The target is enterobactin synthase component D from Shimwellia.

Target sequence: MPAFIRNVTLSPHPHQPGALCCEVHFNPAAWQDTLFSQLGILRPAHLARAVPKRLAEYLAGRYACQQILRHWGITADITSGSNREPLWPPAVAGSLSHSAERALALLIPARYGLSPGVDIEMADARTLLSIASAIATPEEQAQFSTCGLTDYHGLLLTFSAKESLFKALYPQVGRYFGCDAAALYALDMAQQQFVLQLRETLAPAAVRGTLYRGNFSLTNGGVMTSLFCAG

Starting nanobody, numbered sequentially rather than by an antibody scheme: EVQLVESGGGLVQPGGSLRLSCAASGRTSVLFPMGWFRQAPGKGRELVASIRVILGDAYYPDSVEGRFTISRDNAKRMVYLQMNSLRAEDTAVYYCAAGESTAFEDEYEYWGQGTQVTVSS

In silico complex, binder last:
Amino acid sequence: MPAFIRNVTLSPHPHQPGALCCEVHFNPAAWQDTLFSQLGILRPAHLARAVPKRLAEYLAGRYACQQILRHWGITADITSGSNREPLWPPAVAGSLSHSAERALALLIPARYGLSPGVDIEMADARTLLSIASAIATPEEQAQFSTCGLTDYHGLLLTFSAKESLFKALYPQVGRYFGCDAAALYALDMAQQQFVLQLRETLAPAAVRGTLYRGNFSLTNGGVMTSLFCAG
Amino acid sequence: EVQLVESGGGLVQPGGSLRLSCAASGRTSVLFPMGWFRQAPGKGRELVASIRVILGDAYYPDSVEGRFTISRDNAKRMVYLQMNSLRAEDTAVYYCAAGESTAFEDEYEYWGQGTQVTVSS
Repeated sequence: MPAFIRNVTLSPHPHQPGALCCEVHFNPAAWQDTLFSQLGILRPAHLARAVPKRLAEYLAGRYACQQILRHWGITADITSGSNREPLWPPAVAGSLSHSAERALALLIPARYGLSPGVDIEMADARTLLSIASAIATPEEQAQFSTCGLTDYHGLLLTFSAKESLFKALYPQVGRYFGCDAAALYALDMAQQQFVLQLRETLAPAAVRGTLYRGNFSLTNGGVMTSLFCAG
Repeated sequence: EVQLVESGGGLVQPGGSLRLSCAASGRTSVLFPMGWFRQAPGKGRELVASIRVILGDAYYPDSVEGRFTISRDNAKRMVYLQMNSLRAEDTAVYYCAAGESTAFEDEYEYWGQGTQVTVSS
């Protein structure tokens, strides 16, 4: 295994039949300019002058996608659109995330009619708490103590859930929308589920009031969220 | 709407220091990834520092690594660029920039008007 790629885990998504997850642990300090060609991943023009850490994150994410695609016998490059969003081959819908030295891909065959969103997050606690009001309203934050969450994990979960929703809806919305476009409607700690409700209409099939259900898992310092939207 | 206003530019001698400030306004500006760019006459804009929202970590190209430091004060909605050991080649218009999302990195939607930094003996 190259020193750059430390570990690769390919697994079924625990809640969505047909979806696969791939997590890559990588070492940015082992970056070499030849890694794109060595791993068979197209180097994007928009990162021509990016620093090695950014290049490493991009490569590890595309490498995670490549492992899933190879498992399905698909040969395709995952390129970037005008808003830097991943461009999926027609047979596949997917979502990417990275945090620290981990990259995560979530892909599903297009025949399922679903658009995935996935997000992994870790935070500096002081930084996260300083932006609490930008992530969640007081009403949303009130749910954290009721559910037994610290403010750190409650905010990180809410931010990550909203990021996963953004990724899942982006193909049908086609533009950026932020944390204030949705509200944390409910949390189920026993089932590790969240529900987000749209505060505004974003697309014909994503109207104000629509509920989106997803799943989360918590670690000591981080969170992972995922969800699937029709579309 | 997001507005970015830079300040702190000026004339400085080689080896000197300057601190640039960027005031951000708008309801969700603290969630935007932030960066500083520069543009010398006849050249394209280049990134000189960026800072992520949640992790708070910073990135610098080799040309300024160890000399420039980006920081943000989320309570004041300010982003700073501390520039030390300035060289003639650092002469440029410096721009503050903000993205709209951490999901699709390296995309900056909002730009300030720029502040001139001139390093000359």

All structures and changes in binding below were computed, not measured.

## Mutant 1

The first mutant combined T28S, L55F and D106K. The binder's Thr28 (CDR1) had no lasting contact, Leu55 (CDR2) rested on target Met122, and Asp106 (CDR3) formed a salt bridge with target Arg54.

Predicted affinity decreased sharply, and the binder could not be placed reliably. Lysine facing arginine suggests charge repulsion, though the other replacements may have contributed.

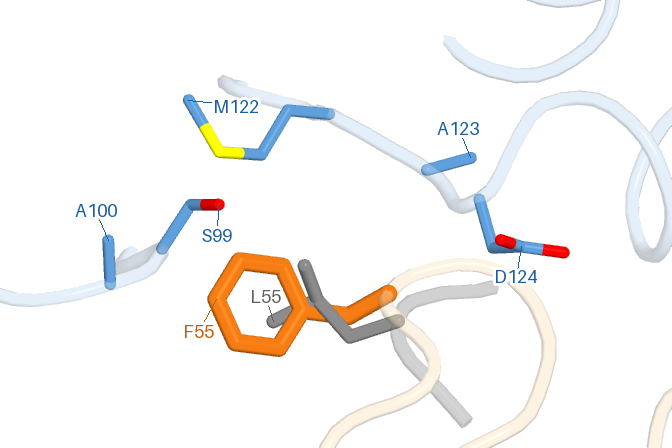
L55F near target Met122, with the old side chain gray, the new one orange and target residues blue. Each close-up shows one of several predicted models, with close polar atoms joined by dashes; only those that persist from model to model count as bonds in the text.

## Mutant 2

F32L changed a CDR1 residue with no steady partner. Alongside it, F104L replaced a CDR3 ring lying against target Arg84, Glu85, Pro86, Phe166 and Tyr170.

This was a far poorer predicted binder, with no dependable pose. Leucine may have been unable to cover the ring's broad footprint.

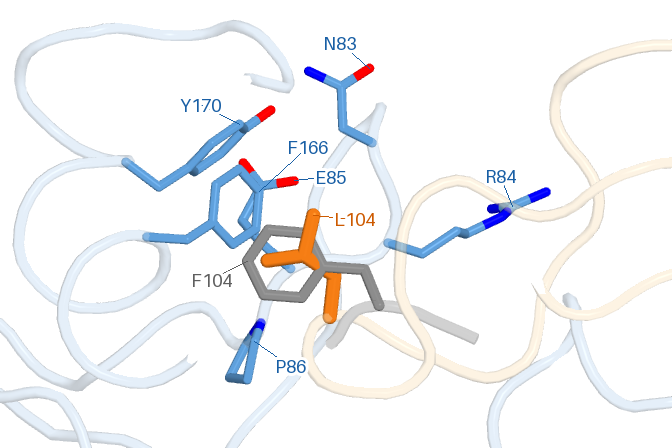
F104L among target Arg84, Pro86, Phe166 and Tyr170.

## Mutant 3

V30I and L31V altered CDR1, where Val30 touched target Ile131 and Leu31 reached target Ala134, Phe159 and Cys179.

Predicted binding was reduced. Ile30 held no steady contact and Val31 kept only Phe159, probably because valine is too short to span that hydrophobic patch.

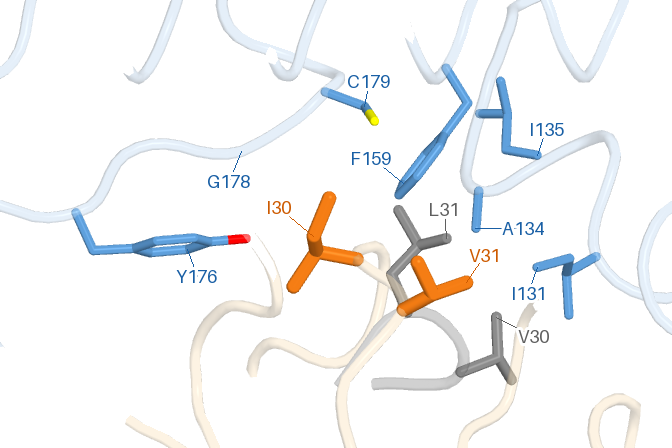
V30I and L31V near target Ile131, Ala134, Phe159 and Cys179.

## Mutant 4

L31P replaced the same leucine, together with F32I at its noncontacting neighbour and V53P in CDR2, where Val53 grazed target Thr127 and Ile131.

The modelled interaction got weaker. Pro31 traded leucine's three partners for Ile131, which binder Val30 lost. Ile32 stayed out of contact and Pro53 only brushed Thr127. Lost reach or proline's backbone constraints could be responsible.

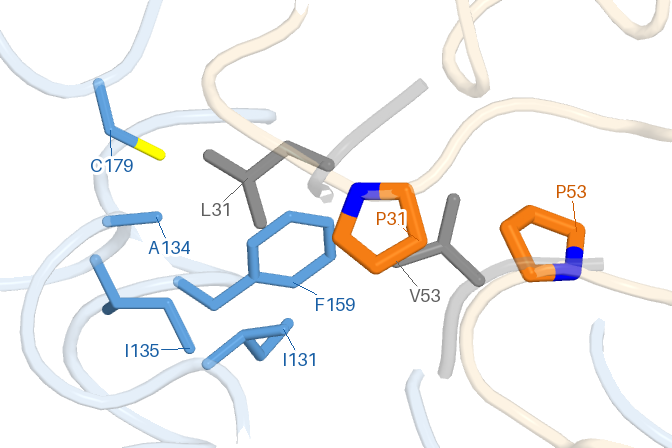
L31P and V53P with target Ile131, Ala134 and Phe159.

## Mutant 5

S101T, F104Y and E105Q all fell in CDR3. Ser101 lay against target Tyr176, Phe104 occupied the site by target Phe166 and Tyr170, and Glu105 skimmed target Arg84.

The combination was predicted to be very harmful and gave no trustworthy complex. Burying tyrosine's hydroxyl may be costly, but its effect was not isolated.

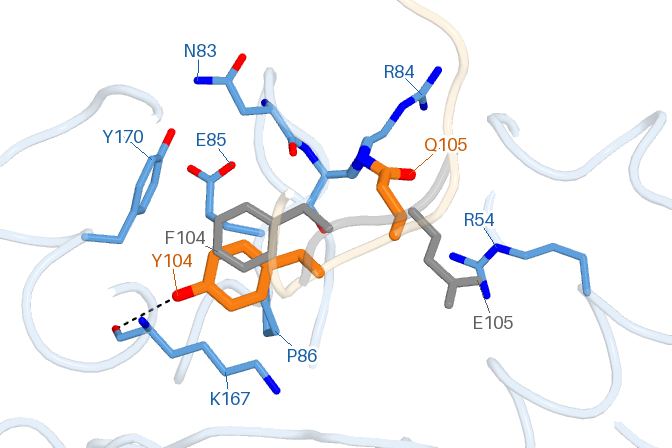
F104Y and E105Q near target Arg54, Arg84 and Tyr170.

## Mutant 6

Next came I54S and D57N in CDR2, with T102S in CDR3. Ile54 nestled against target Ala123, Leu128 and Phe159, its backbone hydrogen-bonded to that of Asp124. Binder Asp57 paired with target Lys53, and Thr102 hydrogen-bonded to target Glu163.

Predicted affinity fell steeply, leaving the pose uncertain. Removing hydrophobic bulk and a salt bridge together was plausibly too costly.

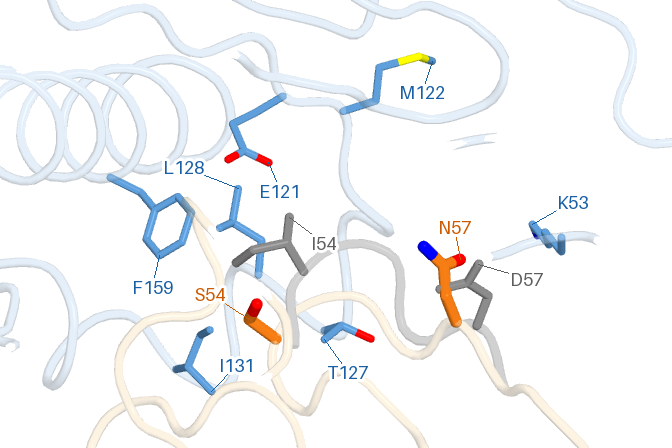
I54S and D57N laid onto the earlier design's pose, near target Lys53, Leu128 and Phe159.

## Mutant 7

F104I alone replaced the ring beside target Pro86, Phe166 and Tyr170.

Predicted binding was greatly reduced, and no convincing pose emerged. This isolated the importance of Phe104, suggesting that a branched aliphatic side chain cannot stand in for its flat aromatic surface.

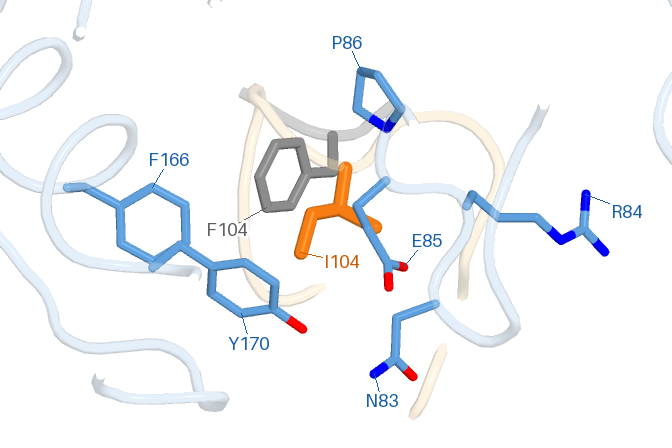
F104I beside target Pro86, Phe166 and Tyr170.

## Mutant 8

Y59R, S101Y and F104Y came together. Tyr59 (CDR2) touched target Val51 and Lys53 and hydrogen-bonded to target Glu57. Ser101 met target Tyr176, and Phe104 filled its aromatic site.

The modelled interaction got much weaker, with no reliable placement. Arginine might be repelled by Lys53, although this mutant also shared F104Y with mutant 5.

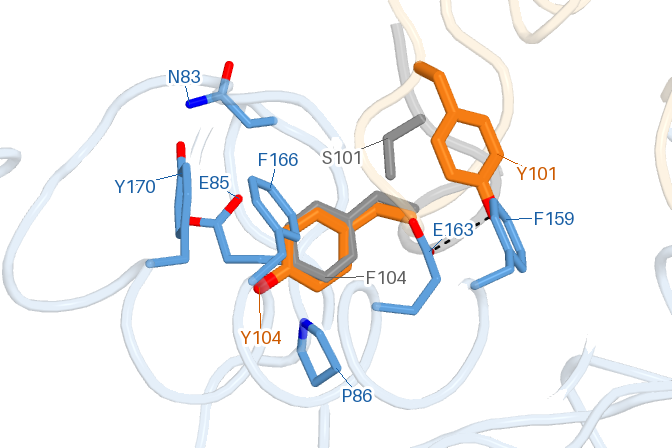
F104Y and S101Y near target Glu163, Phe166 and Tyr170.

## Mutant 9

The starting design was still the incumbent. E107L replaced a CDR3 glutamate that lay along target Arg84 and formed a salt bridge with it.

Predicted affinity increased, and this mutant became the incumbent. Leu107 contacted target Asn83 and Arg84, while binder Glu105 gained packing against target Arg54, and Asp106 against target Leu47. Arginine has a nonpolar stem, and packing there and nearby apparently outweighed the lost charge pair.

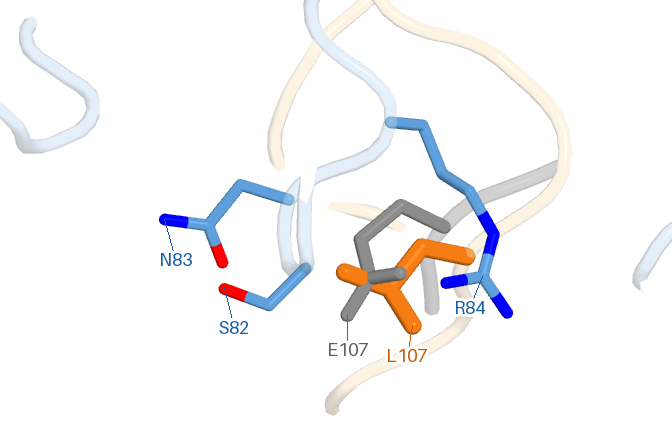
E107L beside target Ser82, Asn83 and Arg84.

## Mutant 10

I54V and D106G were added to E107L. Binder Ile54 touched target Ala123 and Phe159 and bonded to the Asp124 backbone. Asp106 met target His46, Leu47 and Arg84, besides its salt-bridge partner Arg54.

The pair was predicted to be strongly harmful. Val54 preserved isoleucine's contacts and added target Leu128, but Gly106 merely grazed the arginines, and binder Glu105 lost its packing and salt bridge with Arg54. That points toward D106G without proving it.

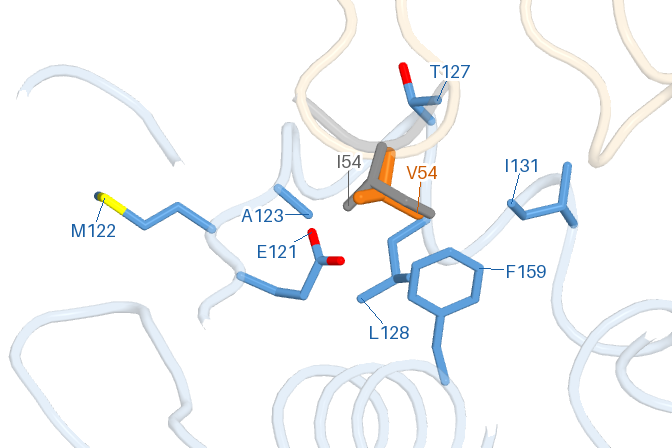
I54V near target Ala123, Leu128 and Phe159.

## Mutant 11

V30F, L55D and S101T changed one residue in each CDR. The originals contacted target Ile131, Met122 and Tyr176, respectively.

The result was a better predicted binder, and all three replacements were carried forward. Phe30 only brushed Ile131, Asp55 skimmed target residues 122 to 124, and Thr101 kept Tyr176. Binder Ser29, Leu31 and Ile54 gained target Ala134, Ile131 and Leu128, respectively. This neighbouring packing may have offset two losses: Arg52's salt bridge to target Glu57 and Glu100's backbone hydrogen bond to Tyr176.

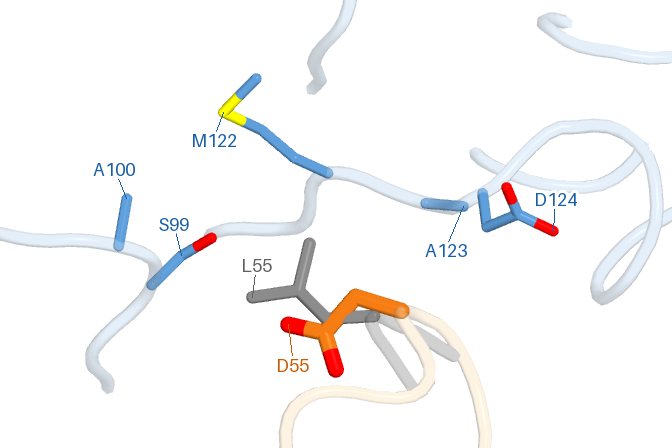
L55D beside target Met122, Ala123 and Asp124.

## Mutant 12

I54Y enlarged the CDR2 residue seated against target Ala123, Leu128 and Phe159.

Predicted binding dropped far below the incumbent's. Tyr54 kept Ala123, Phe159 and the backbone bond to target Asp124, but lost Leu128. Binder Ala58 and Tyr59 lost contacts with target Lys53 and Arg54, respectively, suggesting that the bulky ring displaced CDR2.

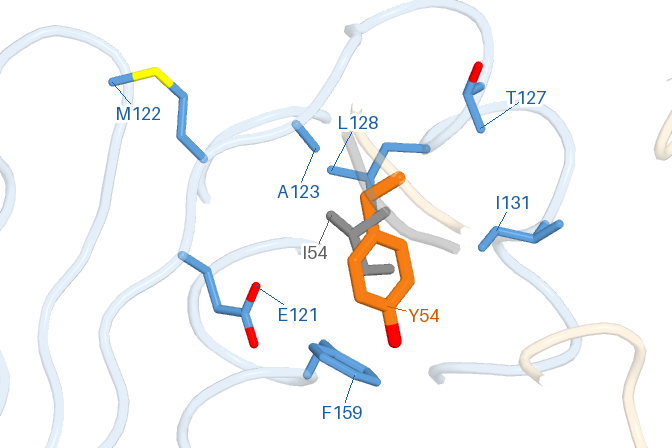
I54Y near target Ala123, Leu128 and Phe159.

## Mutant 13

E105T shortened a CDR3 glutamate that now formed a salt bridge with target Arg54 and a hydrogen bond with His98, despite lying near the target's like-charged Glu57.

A large decrease in predicted affinity followed. Thr105 made only a hydrogen bond to Arg54, and new links from binder Arg52 to Glu57 and His98 did not compensate. Glutamate's reach and charge probably both mattered.

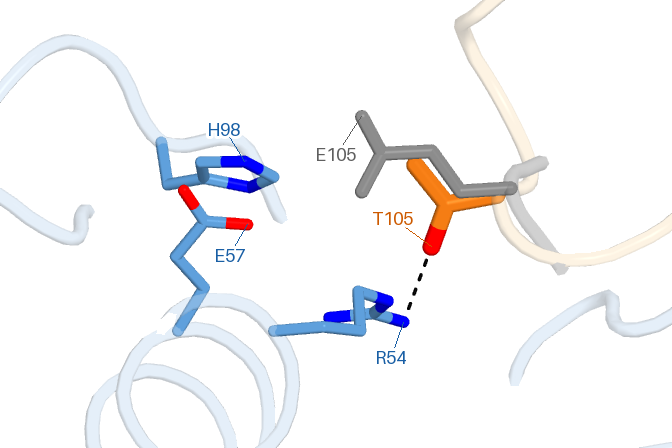
E105T with target Arg54, Glu57 and His98.

## Mutant 14

T101F put a ring at the CDR3 position touching target Tyr176.

The modelled interaction became far weaker. Phe101 retained Tyr176 and reached target Asn83, but binder Glu105 lost its packing on target Arg54 and its hydrogen bond to His98. The added bulk may have shifted the loop.

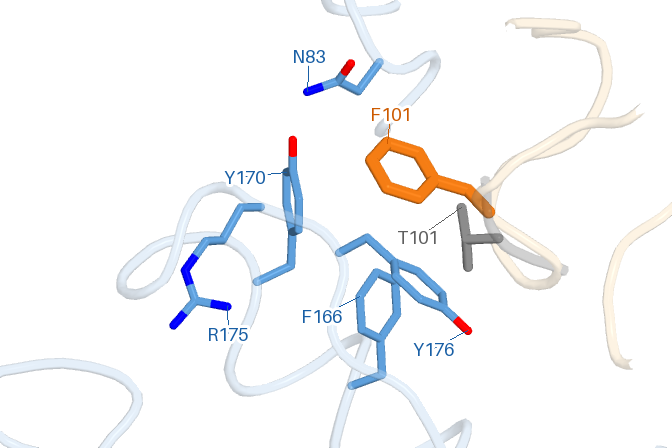
T101F near target Asn83 and Tyr176.

## Mutant 15

G56L gave a side chain to a CDR2 glycine lacking steady contacts, while E100Q neutralized a CDR3 residue resting on target Tyr176.

Predicted binding improved, and both replacements were kept. Leu56 lay against target Asp124 and Thr127, Gln100 retained Tyr176, and binder Glu105 gained packing on target His98. Binder Ser29, Leu31 and Asn74 lost contacts with target Ala134, Cys179 and Ser130, respectively. Leucine's added surface is a plausible cause, but neither replacement was tested alone.

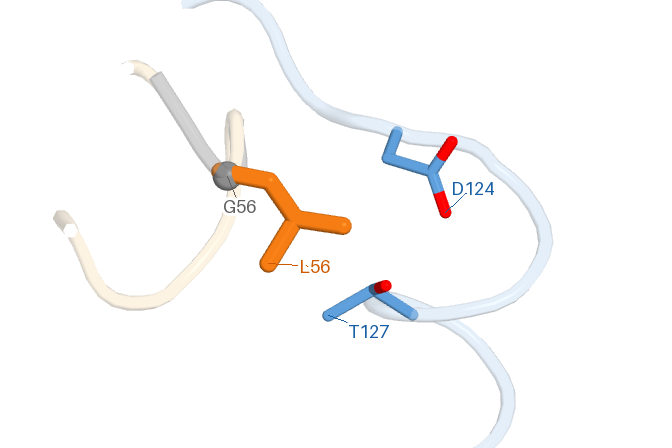
G56L beside target Asp124 and Thr127.

## What the target wants

Mutant 15 was the overall best, carrying V30F, L55D, G56L, E100Q, S101T and E107L. It was a far better predicted binder than the start, with a confidently modelled interface.

Final sequence: EVQLVESGGGLVQPGGSLRLSCAASGRTSFLFPMGWFRQAPGKGRELVASIRVIDLDAYYPDSVEGRFTISRDNAKRMVYLQMNSLRAEDTAVYYCAAGQTTAFEDLYEYWGQGTQVTVSS

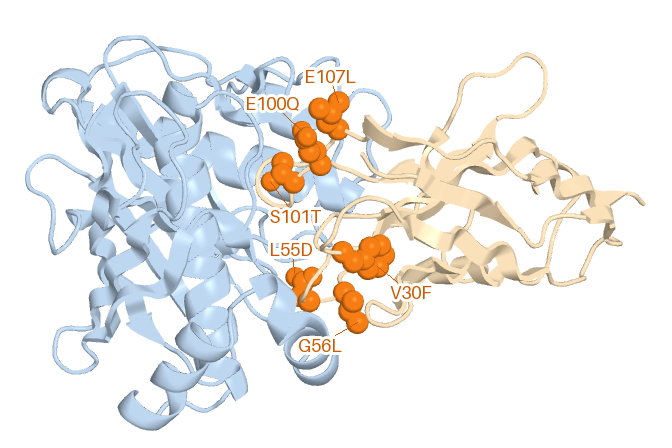
The final complex, with the target pale blue, the binder pale orange and changed side chains as orange spheres.

In CDR3, the predictions favor phenylalanine at 104 against target Phe166 and Tyr170, acidic residues at 105 and 106 around target Arg54, and leucine over glutamate at 107. Elsewhere they favor Leu31 and Ile54 on the hydrophobic surface around target Leu128, Ile131 and Phe159, with Leu56 possibly extending the interface. Binder Asp57, Tyr59 and Thr102 kept polar contacts with target Lys53, Glu57 and Glu163, though none was tested separately.

The predictions argue against aliphatic replacements at 104, large rings at 54 or 101, and removing the acid at 105. Less directly, mutants with several replacements warn against tyrosine at 104, shortening Leu31 and losing the charge at 106.